Side chains of a minibinder against a DUF2591 protein

The target is a DUF2591 domain-containing protein from Gammaproteobacteria, and its sequence here may cover just one domain: MIQNEKDFIDWIDRQLNEDLPTQIVAFNINIYESPFNIEIVGSSEFDPEDEDWTCSEDWVPESQVISVSNSIFGSSWEKAQDNILAMAKHYIQSSSKNTHTLKAAKAFAVGFVDGNLSYVQ

Its site spans strands, loops and a helical stretch, mixing many acidic side chains with polar and nonpolar ones.

The starting design is an 88-residue minibinder: SREALLARLEYLQELLSVNISRYKKYLAFIKMHEARIAEAEAAGNGAAEQARVEKNENGIVALKGDGVTFIERMESNIAQIKEVEAQL

A model of the two together, with the target as the first chain:
Amino acid sequence: MIQNEKDFIDWIDRQLNEDLPTQIVAFNINIYESPFNIEIVGSSEFDPEDEDWTCSEDWVPESQVISVSNSIFGSSWEKAQDNILAMAKHYIQSSSKNTHTLKAAKAFAVGFVDGNLSYVQ
Amino acid sequence: SREALLARLEYLQELLSVNISRYKKYLAFIKMHEARIAEAEAAGNGAAEQARVEKNENGIVALKGDGVTFIERMESNIAQIKEVEAQL
């Protein structure tokens, strides 16, 4: 379970230890409300005008989903998404081993599966 | 152990909820493209309208490929739940 930002950073860095297919060009963190879970997936496509590029899940880690503490969710789904976005931004600014994978991508985004994306960079 | 099987069952049940939500996202995008096609056809038969129809038709084709994957994941998830339950 992710209970704080350190847990989030450790989790995402560990997920990126896998060998990624060479065609992966974009990443997305899917956020689920009931239960509050997250996952990171990789896509071989990116389209800034249509969010359906996130349905192209060409890389999915073996350990797909992780539970997130409700204390990170906050008072609304918008706040939960803002909190995940903030932790993702802090991850790519950290000294963690695998941050270069996300920095080199065309896009890295977070969002609820039925909501709008927020781009980390 | 029984405790390990119960923990795995809980994970698989949460994963099933995730996979169902992911499938609903796919269906919502299909409906969005269908609505955009209907709007373009209602607007006229010009080159701009035909280009909008073609773009959205291509989106539906790509999504249908992805939809097969989501269905297969849900089926595999359900099978794994049943396998764990049979061991309890």

All structures and binding effects described here are computed, and none has been measured. Each design is made from, and compared with, the best one so far, called the reference. The first reference is the starting design, which cannot be placed reliably on the target.

1. Q: What does H33Y/D66F do to the binder? A: The ranking stays about level, so the reference stands. Tyrosine enlarges a ring on the binder's first helix, and phenylalanine replaces an acid on the second. The added aromatic surface leaves the binder's placement uncertain.

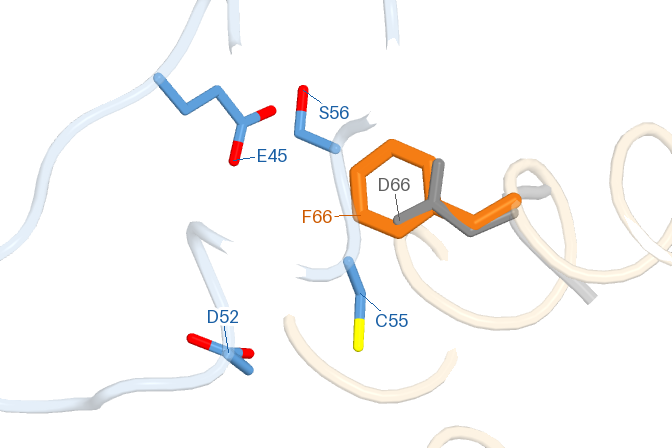
D66F is shown with the old side chain in gray, the new one in orange, and target E45, D52, C55 and S56 in blue. Each close-up shows one of several predicted models, with close polar atoms joined by dashes; the text follows the consensus of the predictions, so the two can differ.

2. Q: How does V18A fare? A: It is predicted to impair binding. Alanine trims a branched, nonpolar side chain on the first helix to a methyl group. Lost packing surface is a possible cause, though there are no dependable contacts to confirm it.

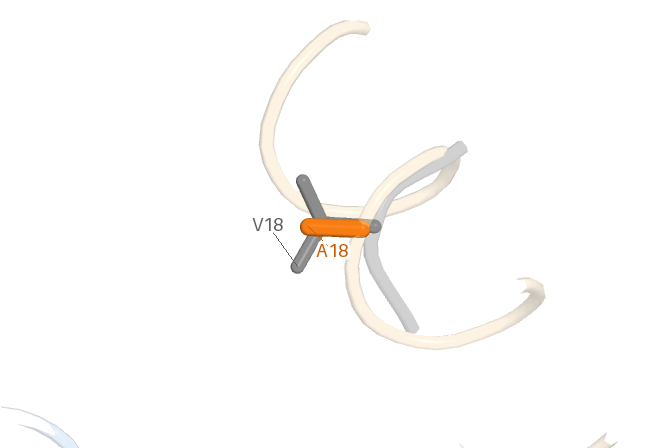
V18A is shown with the old binder overlaid on the new pose and no target residue near enough to draw.

3. Q: What happens with V18W/R22T? A: The design ranks lower. The first helix gains a bulky ring and loses a long, positive side chain. With its position on the target unresolved, neither mutation can be singled out.

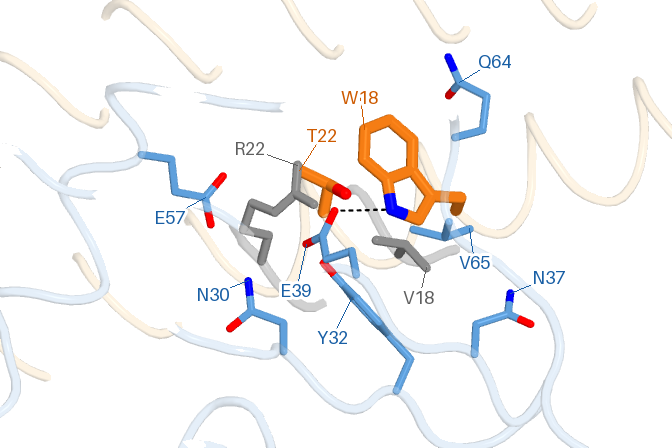
V18W/R22T appears with target N30, Y32, N37, E39, E57, Q64 and V65.

4. Q: What is the effect of L15I/K25F/H33Y? A: The predicted effect is negative. All three mutations lie on the first helix. Removing lysine's charge could be costly against an acidic site, but the fit is too uncertain to separate that from the other changes.

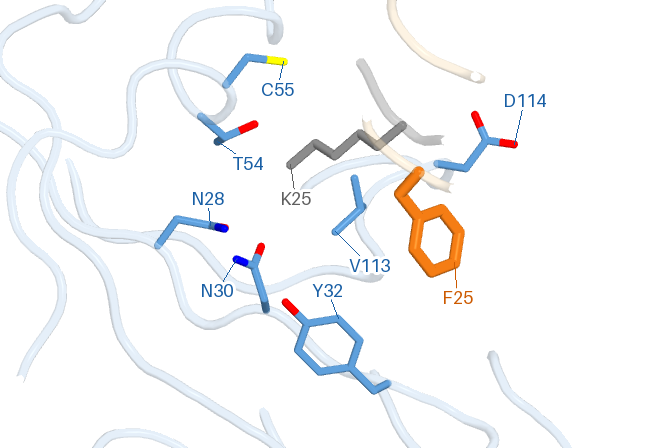
K25F is drawn among target residues including N30, Y32, T54, C55 and V113.

5. Q: How does R73K compare? A: It ranks about the same and is not kept. Lysine preserves the positive charge at this second-helix position with a smaller head group, and the binder still has no clear seat on the target.

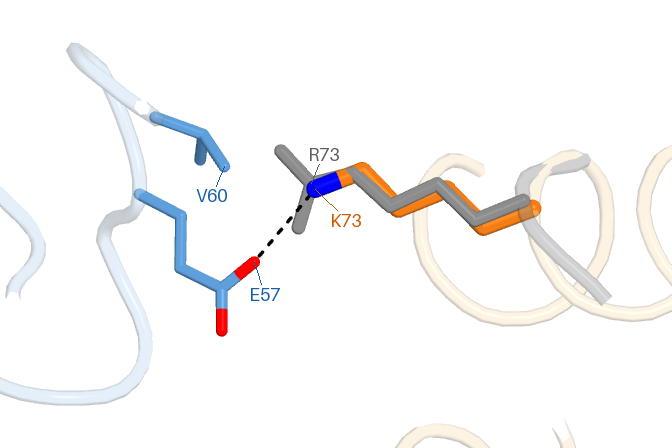
R73K is shown beside target E57 and V60.

6. Q: What follows from H33L/R36T? A: The pair comes out behind in the prediction. The first helix gives up histidine's hydrogen-bonding ring and arginine's charge. Either might matter near target acids, but no trustworthy contacts explain the result.

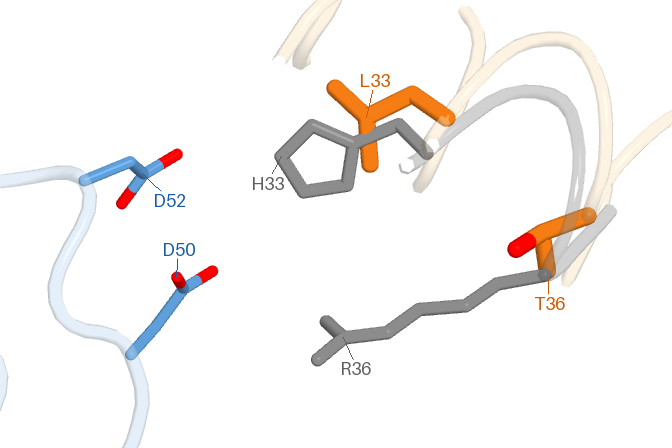
H33L/R36T appears with target D50 and D52.

7. Q: What about R22S? A: It is predicted to diminish binding. Serine is short and neutral, so this first-helix position may need reach, charge or both. That remains an inference, since neither version docks convincingly.

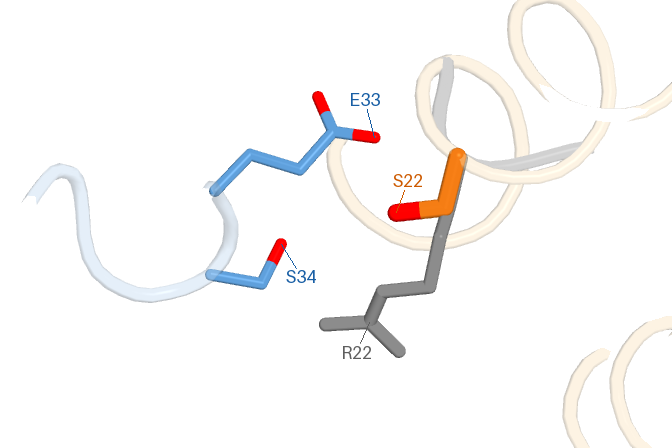
R22S is shown near target E33 and S34, with the old binder overlaid on the new pose.

8. Q: Where does R22W/F29M/D66K rank? A: It ranks lower than the reference. The first helix trades arginine for a large ring and phenylalanine for a flexible chain, while a charge reverses on the second. The binding geometry stays unsettled, and so does the cause.

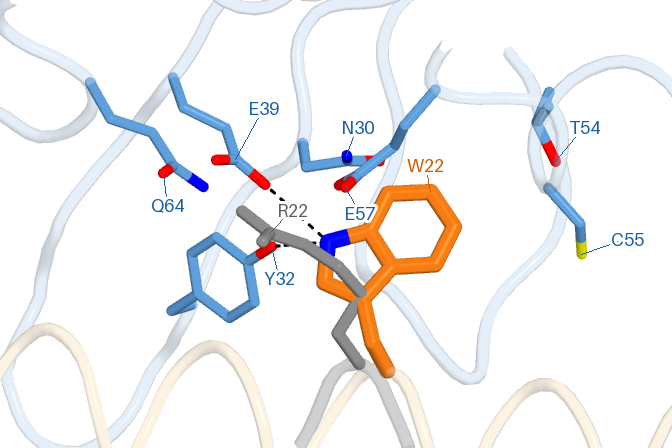
R22W is drawn among target residues including Y32, E39, E57 and Q64.

9. Q: What does D66E do? A: Predicted binding is essentially unchanged. Glutamate extends the second-helix acid by one carbon and keeps its charge, and the binder's placement remains in doubt.

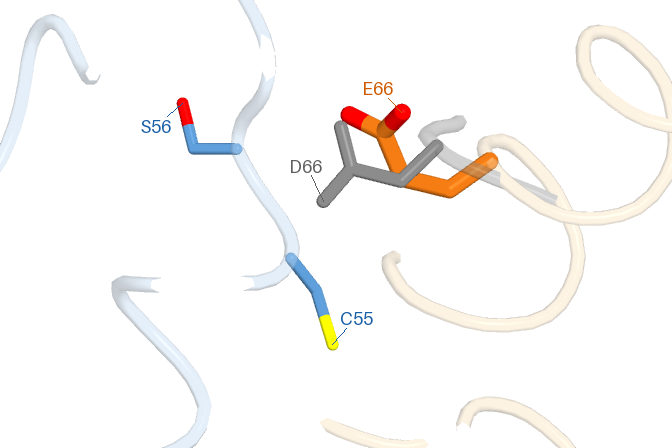
D66E appears beside target C55 and S56.

10. Q: How does S17N/R36D fare? A: It comes out about even in the prediction and is set aside. On the first helix, a hydroxyl becomes an amide and a positive charge turns negative. Both seem tolerated, though only in a binder with no well-defined interface.

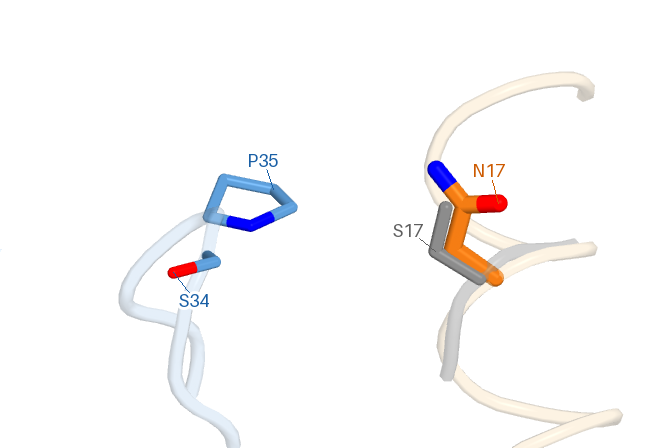
S17N is shown with target S34 and P35.

11. Q: What is the result of V18K/S21Y? A: The predicted effect is negative, with no reliable contacts to say why. The first helix gains a charge and a large ring. Every replacement of binder V18 so far accompanies a lower rank, suggesting that valine suits the position, though only V18A tests it alone.

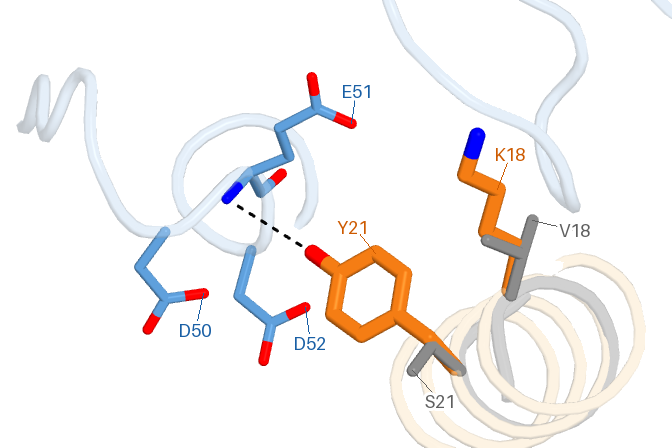
V18K/S21Y is shown near target D50, E51 and D52, with the old binder overlaid on the new pose.

12. Q: What happens with Y11H/R36Y/D66I? A: The design ranks lower, leaving the starting sequence as the reference. A ring shrinks on the first helix, and each helix loses a charged side chain. The modelled complex is too uncertain to apportion the effect.

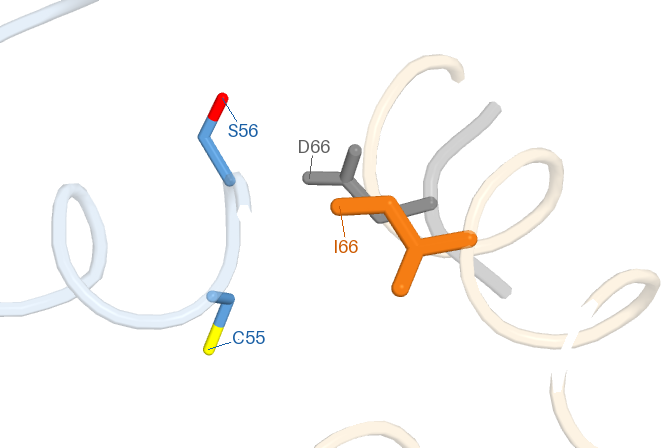
D66I appears with target C55 and S56.

13. Q: What about R22K? A: It is predicted to boost binding greatly and becomes the reference. The binder now takes a well-defined position, with its first-helix K22 forming salt bridges to target E39 and E57 and resting against E57. Arginine is also positive, so charge alone cannot explain the gain. Lysine's compact tip probably fits between these acids better than arginine's broad one, while supplying a charge that serine, threonine and tryptophan lack.

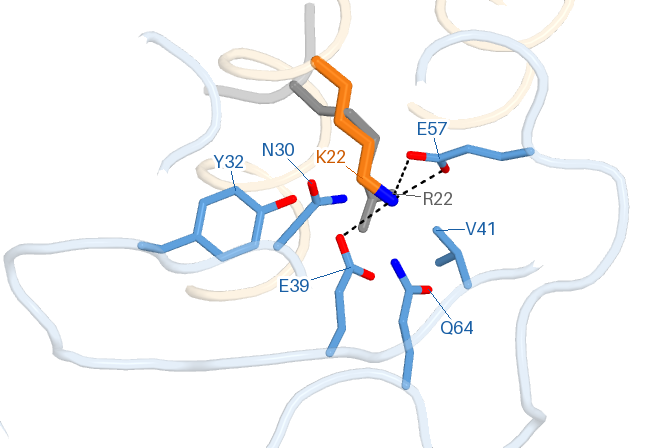
R22K is drawn with target N30, Y32, E39, V41, E57 and Q64.

14. Q: How does K25R/R36D/A79S compare? A: It comes out ahead in the prediction, and all three mutations carry forward. On the first helix, K25 hydrogen-bonds to target T54 and lies against C55 and V113. Its replacement, R25, gives up the C55 contact but hydrogen-bonds to target N30 and the T54 backbone, presses against T54 and V113, and forms a salt bridge with E57. R36D removes a salt bridge to target D50, and second-helix position 79 makes no lasting contact either way. Elsewhere, binder E14 gains a hydrogen bond to target N37, binder H33 settles against target D52, and binder V18 loses touch with target V65. Arginine's ability to bond in several directions plausibly drives the gain, but no design isolates it.

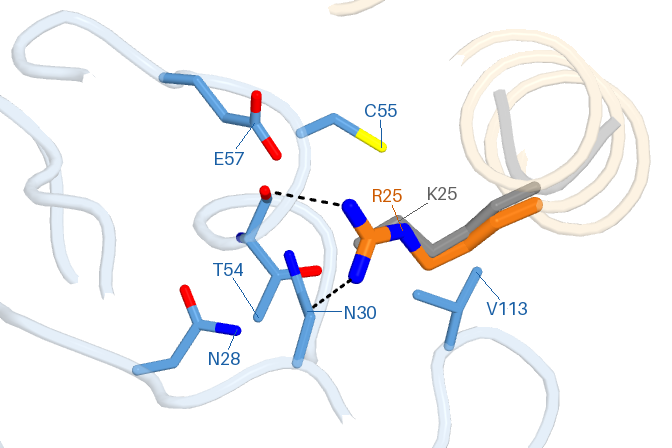
K25R is shown with target N28, N30, T54, C55, E57 and V113.

15. Q: What does E14I/A28R do? A: It is predicted to improve binding and becomes the reference. On the first helix, I14 keeps the contact E14 makes with target P35 but loses the hydrogen bond to N37. Binder A28 has no steady partner, whereas R28 reaches a salt bridge with target D114 and hydrogen-bonds to the V113 backbone. Isoleucine may suit proline's nonpolar ring, and arginine may anchor the acidic loop, so either could contribute.

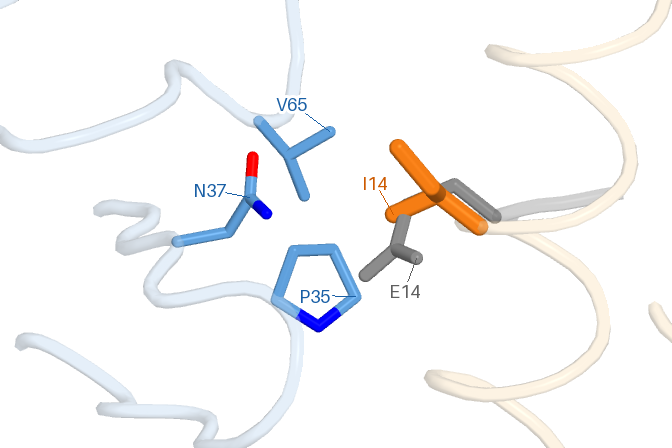
E14I appears with target P35, N37 and V65.

16. Q: What is the effect of R28E? A: The design ranks lower, so the binder keeps R28. Glutamate loses the links to target D114 and the V113 backbone and finds no stable substitute. The likely reason is that it cannot donate the hydrogen bond and carries the same charge as D114.

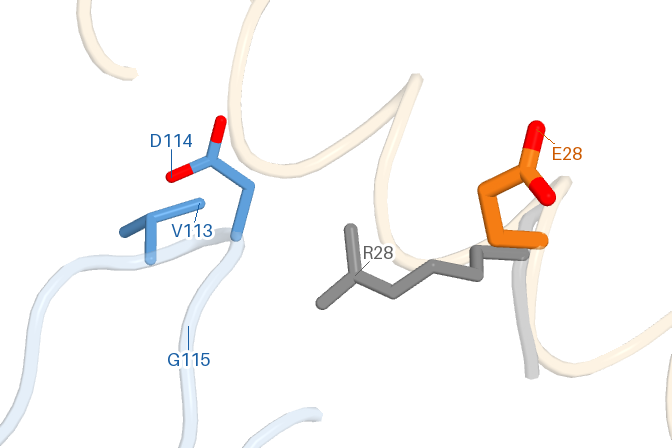
R28E is drawn beside target V113, D114 and G115.

17. Q: Where does S21A/D66F rank? A: It ranks about level, and the reference stands. On the first helix, S21 only grazes target Y32, V113 and D114, while A21 sits against Y32. On the second, D66 touches target C55, and F66 extends that contact to E45 and S56. The contacts do not explain why this extra packing brings no predicted gain.

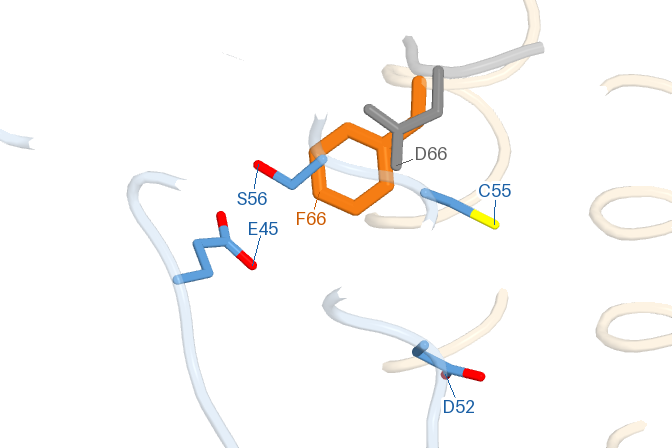
D66F is shown with target E45, D52, C55 and S56.

The best design overall is design 15, which carries E14I/R22K/K25R/A28R/R36D/A79S, ranks far higher than the start and has a confidently predicted interface: SREALLARLEYLQILLSVNISKYKRYLRFIKMHEADIAEAEAAGNGAAEQARVEKNENGIVALKGDGVTFIERMESNISQIKEVEAQL

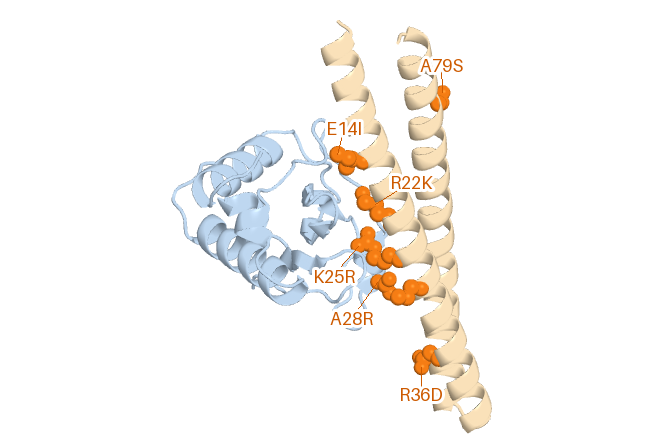
The final complex shows the target in pale blue and the binder in pale orange, with side chains that differ from the start as orange spheres.

The predictions favor a binder whose first helix presents well-fitted positive side chains to the target's acids. The clearest preference is lysine at binder position 22, facing target E39 and E57. Arginine appears to suit position 25, near target N30, T54 and E57, and position 28, near target V113 and D114, although both enter alongside other mutations.

Around these charges, the modelled interface uses nonpolar and aromatic side chains. Binder Y11 and L15 meet target Q64 and V65, binder I14 and V18 meet target P35 and Y32 respectively, and binder F29, L63 and F70 gather around target C55. Binder H33, K55 and R73 add polar links to target D52, E49 and E57, in that order. Most of these positions are not tested individually.

The predictions argue against arginine or serine at binder position 22, alanine at 18 and glutamate at 28. Threonine or tryptophan at 22, tryptophan or lysine at 18, and phenylalanine at 25 also look unfavorable, on the weaker evidence of combined mutations, and no design with added bulk at 66 shows a predicted benefit.